Nanobody recognition of a DUF5335 family protein

A phenylalanine on a β-strand, flanked by aliphatic and charged side chains, marks the site considered here. The target is a DUF5335 family protein from Cyclobacteriaceae, possibly a single domain of it, and the binder is a nanobody. All structures and binding effects are computed predictions, with no experimental measurement behind them.

Target sequence: MGSRGKIENEHWQNKLKAFSSTNKGRMATIVALGMTIIENKAFNSVIYDPILKGNDLVLAVDGFVHMVNEPVEMYITQEFNDMVSILEILDQNGMTTFLKLL

Starting nanobody: QVQLQESGGGLVQAGGSLRLSCAASEHTYGINGMGWFRQAPGKEREFVAAIDFVLDKTYYADSVKGRFTISRDNAKRTQYLQMSSLKPEDTAVYYCAASRRWWYVDYRTGYDYWGQGTQVTVSS

Numbering is sequential along each chain and follows no antibody scheme. At the outset, the nanobody's Asn32, Val54 and Trp102, one from each CDR loop, meet the target's Phe98. Each mutant is made from the baseline, the best design so far, and compared with it. Replaced residues always belong to the nanobody, and the partners they touch belong to the target.

Mutant 1. N32D, D56Y, R101N and W102M are made together. Asn32 rests on Phe98, Asp56 has no steady partner, Arg101 pairs with Glu73 while touching Leu90 near Arg4, and Trp102 covers Thr77, Ile86 and Phe98. The mutant underperforms the baseline in silico by a wide margin. No reliable pose emerges. Losing both a large ring and a salt bridge is a plausible cause, but the replacements cannot be judged separately.

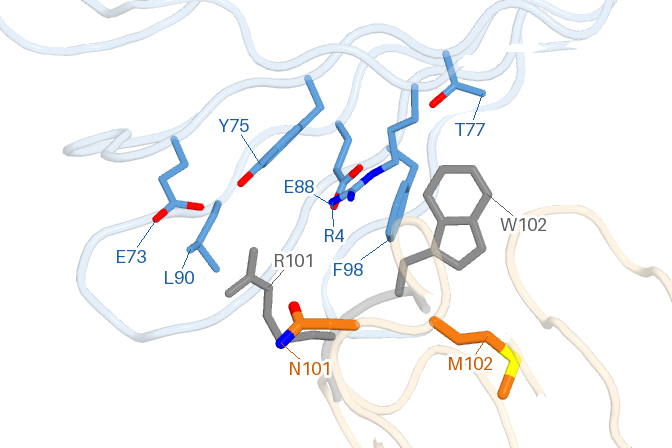
W102M and R101N laid onto the earlier pose near target Arg4, Glu73 and Phe98, with old side chains gray, new ones orange and target residues blue. The close-ups each come from a single predicted structure, whose polar contacts are dashed; the description keeps to bonds found in a majority of the models.

Mutant 2. V105R replaces a CDR3 valine that makes no lasting contact with the target. In silico, this mutant outperforms the baseline and takes its place. Arg105 forms a salt bridge with Glu79. The likely explanation is that a long, positively charged side chain reaches a carboxylate that valine can neither reach nor complement.

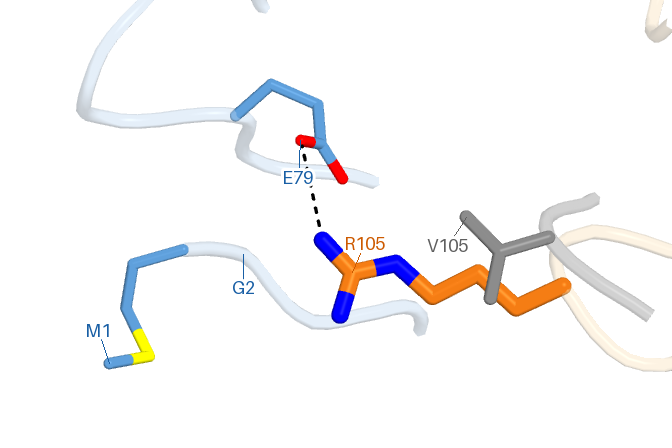
V105R with target Met1, Gly2 and Glu79.

Mutant 3. Y29L, N32S, V54A and R105K involve all three loops. Tyr29 lies against Leu33 and Met95, Asn32 and Val54 touch Phe98, and Arg105 pairs with Glu79. The combination underperforms heavily in silico. Its placement on the target is uncertain, perhaps because shortening two side chains around Phe98 leaves that ring poorly covered.

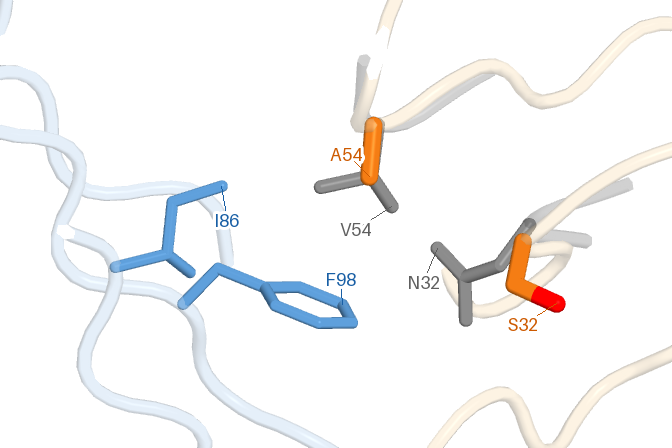
V54A and N32S laid onto the earlier pose beside target Ile86 and Phe98.

Mutant 4. Y29N exchanges the CDR1 ring that rests on Leu33 and Met95 for a small amide. Mutant and baseline perform about equally in silico, and Tyr29 is retained. Asn29 only grazes the two target residues, while the nanobody's Leu55 picks up contact with Ile86. The tyrosine's packing appears to contribute little, or is easily compensated.

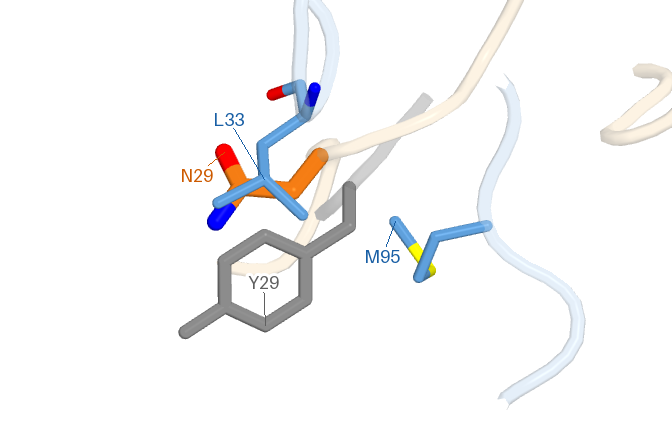
Y29N with target Leu33 and Met95.

Mutant 5. V54I adds one carbon to a CDR2 side chain that touches Phe98. The result outperforms the baseline in silico, so Ile54 is carried forward with Arg105. Isoleucine contacts Ile86 and Lys100 as well as Phe98, with a backbone hydrogen bond to Lys100, and the nanobody's Leu55 also meets Ile86. The extra carbon probably fills nonpolar space while preserving the branched shape of valine.

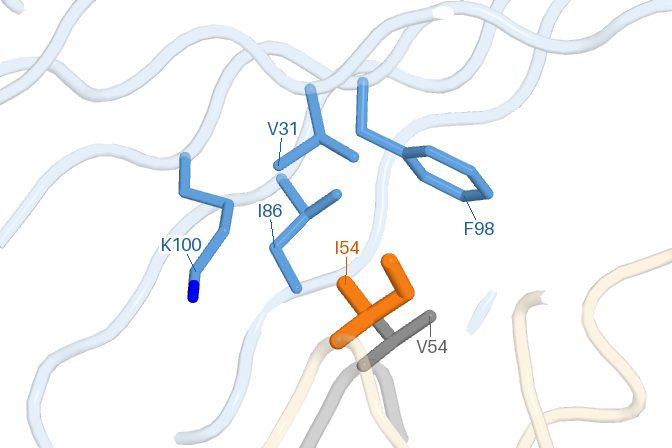
V54I with target Val31, Ile86, Phe98 and Lys100.

Mutant 6. Y29R, G30F, N32H and Y104L are combined. Tyr29 touches Leu33 and Met35, Gly30 shares a backbone hydrogen bond with Leu33, and Asn32 meets Phe98. Tyr104 lies across Ser3, Arg4, Thr77 and Glu79, hydrogen bonding to Glu79 and the Ser3 backbone. This mutant falls far short, underperforming the baseline in silico, and has no dependable pose. Leucine cannot supply the tyrosine's side-chain hydrogen bonding, although the CDR1 replacements could matter as much.

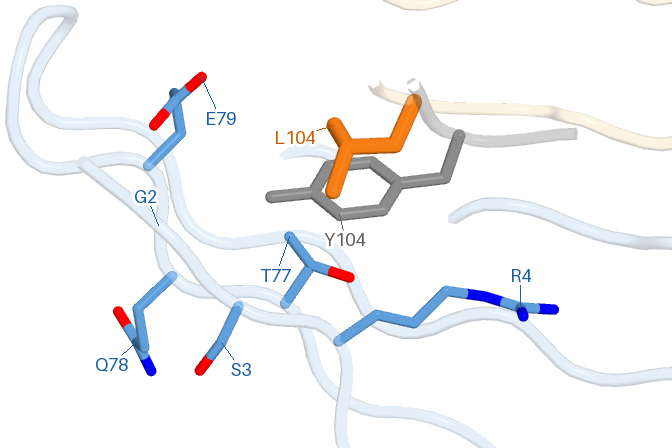
Y104L with target Ser3, Arg4, Thr77 and Glu79.

Mutant 7. R100W alters a CDR3 arginine that merely brushes Asn93, Gly94 and Met95. The mutant underperforms in silico. Trp100 does settle against Gly94 and Met95 and hydrogen bonds to the Gly94 backbone, and the nanobody's Trp102 gains contact with Arg4. However, its Gly30 loses the bond to Leu33, and its Arg101 leaves Leu90. The bulky ring seems to make its contacts at the expense of neighbouring ones.

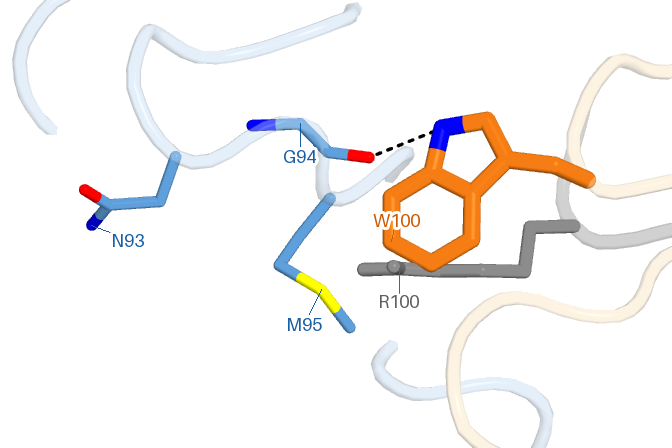
R100W with target Asn93, Gly94 and Met95.

Mutant 8. G30E, N32Y, M34S and T58P are introduced together. Gly30 bonds to the Leu33 backbone and Asn32 touches Phe98, whereas Met34 and Thr58 have no steady partners. The set outperforms the baseline in silico, and all four replacements are kept. Glu30 lies along Leu33 and Met95 and hydrogen bonds to the Thr96 backbone. Tyr32 spans Gly34, Thr96 and Phe98, bonding to the Gly34 backbone. Ser34 and Pro58 stay clear of the target. In CDR3, Trp102 gains contact with Arg4 and Arg101 loses Leu90. The broader CDR1 contact is the likeliest source of the gain, though no replacement is isolated here.

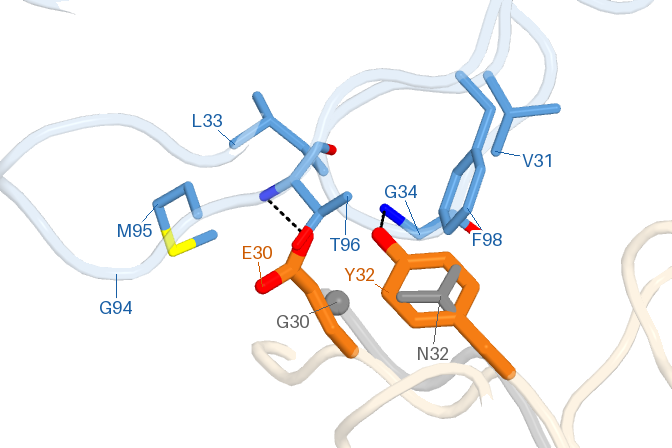
N32Y and G30E with target Leu33, Gly34, Met95, Thr96 and Phe98.

Mutant 9. Y32S, I54V, R101T and Y104R come next. Tyr32 and Ile54 both contact Phe98, Arg101 sits near Arg4, and Tyr104 reaches from Gly2 and Ser3 to Glu79. In silico the mutant underperforms severely, and its pose cannot be established. Less cover for Phe98 and a new positive charge beside the target's Arg4 may both contribute.

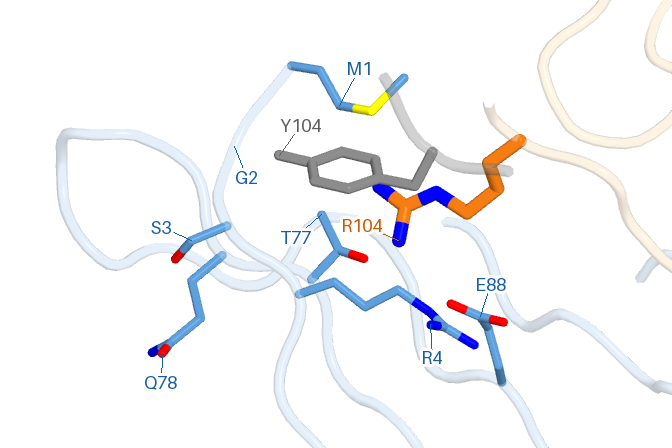
Y104R with target Gly2, Ser3, Arg4 and Thr77.

Mutant 10. R101F removes an arginine whose only notable feature at the baseline interface is its closeness to the like charge of Arg4. The mutant underperforms the baseline greatly in silico. Phe101 finds no steady partner, and the contacts do not explain so large a loss. Arginine may suit the nearby target acids Glu73 and Glu88, or may support the shape of CDR3.

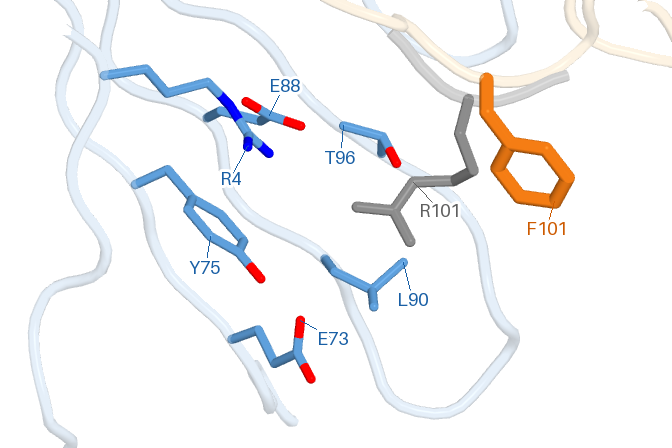
R101F with target Arg4, Glu73, Glu88 and Leu90.

Mutant 11. E30L replaces the glutamate that lies on Leu33 and Met95 and bonds to the Thr96 backbone. Compared in silico, the leucine mutant underperforms. It still touches Leu33 and Met95, but the hydrogen bond is gone, and the nanobody's Tyr32 loses both its packing and its bond with Gly34. Glutamate's polar tip therefore seems to help position CDR1 in a way that nonpolar contact alone does not.

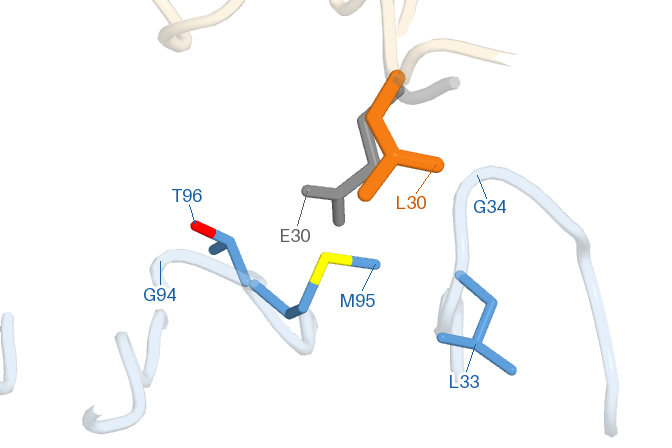
E30L with target Leu33, Gly34, Met95 and Thr96.

Mutant 12. E30R, Y32V, I54F and Y104W are tested jointly. Glu30 and Tyr32 bond to the target backbone at Thr96 and Gly34 respectively, Ile54 sits on Ile86 and Phe98, and Tyr104 bonds to Gly2, Ser3 and Glu79. The mutant underperforms in silico by a large amount, leaving no credible pose. Arginine cannot accept a hydrogen bond as glutamate does, and valine has no polar tip, so CDR1 may lose its hold. The two enlarged side chains may also fit poorly.

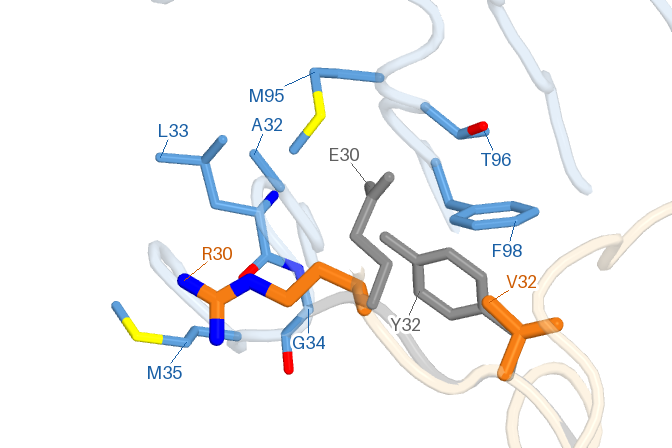
E30R and Y32V laid onto the earlier pose near target Leu33, Gly34, Thr96 and Phe98.

Mutant 13. Y32W, I54T, D56G and R101K form the next set. Tyr32 covers Gly34, Thr96 and Phe98, Ile54 contacts Ile86 and Phe98, Asp56 just reaches Lys100, and Arg101 neighbours Arg4. Here the mutant drastically underperforms the baseline in silico. With no trustworthy pose, the cause remains open. Tryptophan lacks tyrosine's hydroxyl, and threonine brings a polar group to a largely nonpolar patch.

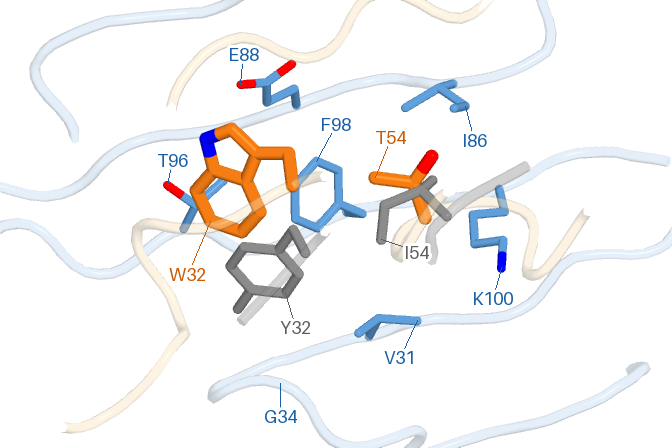
Y32W and I54T with target Gly34, Ile86, Thr96 and Phe98.

Mutant 14. W102I replaces the ring that spans Arg4, Thr77, Ile86 and Phe98. This single replacement underperforms sharply in silico, and the complex can no longer be modelled with confidence. Since isoleucine is also hydrophobic, the position probably needs tryptophan's broad, flat surface to bridge several target strands.

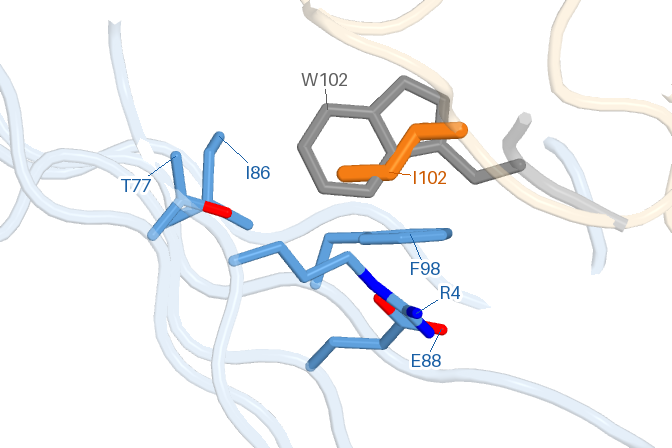
W102I with target Arg4, Thr77, Ile86 and Phe98.

Mutant 15. E30G, I54V, P58T and R105V restore four starting residues. Glu30 bonds to Thr96, Ile54 contacts Ile86 and Phe98, Pro58 has no partner, and Arg105 pairs with Glu79. The reverted design underperforms the baseline by far in silico. Gly30 only skims Leu33, Gly34 and Met95. Val54 keeps Phe98 and the backbone bond to Lys100 but misses Ile86, while Thr58 and Val105 make no steady contact. The losses agree with the single replacements at positions 30, 54 and 105, and suggest that Tyr32 and Ser34 cannot sustain the gains alone.

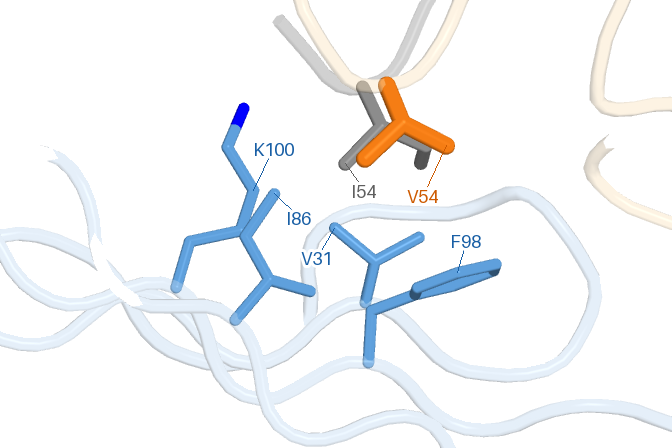
I54V with target Val31, Ile86, Phe98 and Lys100.

Mutant 16. Y104W enlarges the ring that lies on Ser3, Arg4, Thr77 and Glu79 and hydrogen bonds to Glu79 and the backbone of Gly2 and Ser3. In silico, it underperforms the baseline. Trp104 preserves the packing and the Glu79 bond and also touches Gly2, but the backbone bonds disappear, and the nanobody's Trp102 loses Arg4. Tyrosine's size and hydroxyl evidently fit this polar edge better.

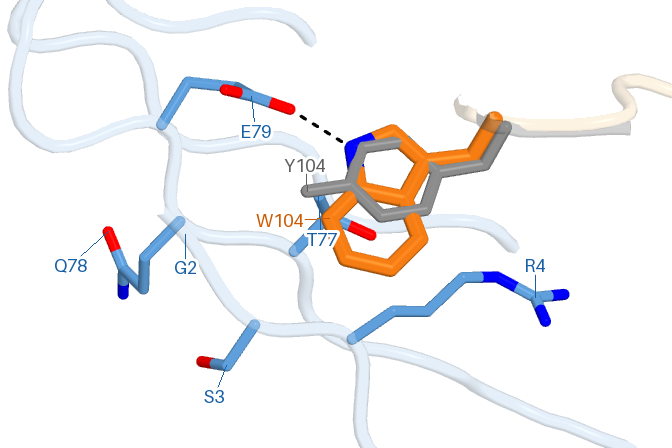
Y104W with target Gly2, Ser3, Arg4, Thr77 and Glu79.

The best design overall is mutant 8, which carries G30E, N32Y, M34S, V54I, T58P and V105R. It far outperforms the starting nanobody in silico, and its interface is predicted with confidence.

Final nanobody: QVQLQESGGGLVQAGGSLRLSCAASEHTYEIYGSGWFRQAPGKEREFVAAIDFILDKPYYADSVKGRFTISRDNAKRTQYLQMSSLKPEDTAVYYCAASRRWWYRDYRTGYDYWGQGTQVTVSS

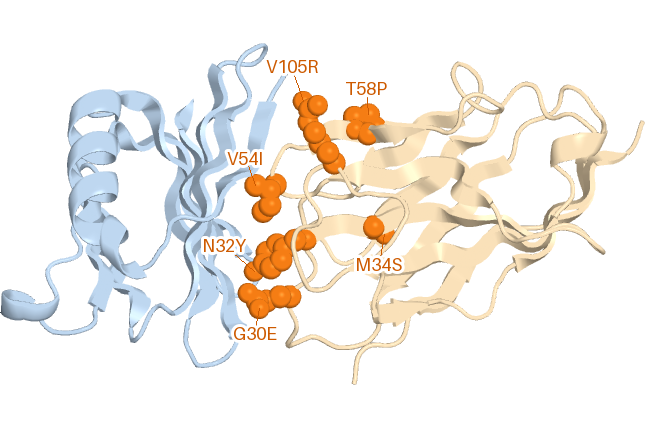
The whole final complex, with the target pale blue, the nanobody pale orange and side chains that differ from the start as orange spheres.

For this target, the predictions favor a nonpolar centre with specific polar contacts around it. The target's Phe98 and Ile86 are best covered by tryptophan at nanobody position 102 and isoleucine at 54, with Tyr32 also meeting Phe98 and Leu55 meeting Ile86. On one side, the nanobody's Glu30 and Tyr32 combine packing with hydrogen bonds to the target backbone at Thr96 and Gly34. On the other, its Tyr104 bonds to the target's N-terminal backbone and Glu79, its Arg105 pairs with Glu79, and its Lys57 pairs with Glu79 and Asp82. Arginine is also favored at 101, for reasons the contacts leave unclear, while position 29 tolerates a smaller residue. The predictions argue against shrinking the side chains at 54 or 102, putting leucine at 30 or phenylalanine at 101, and adding tryptophan at 100 or 104, where extra bulk comes with the loss of existing contacts.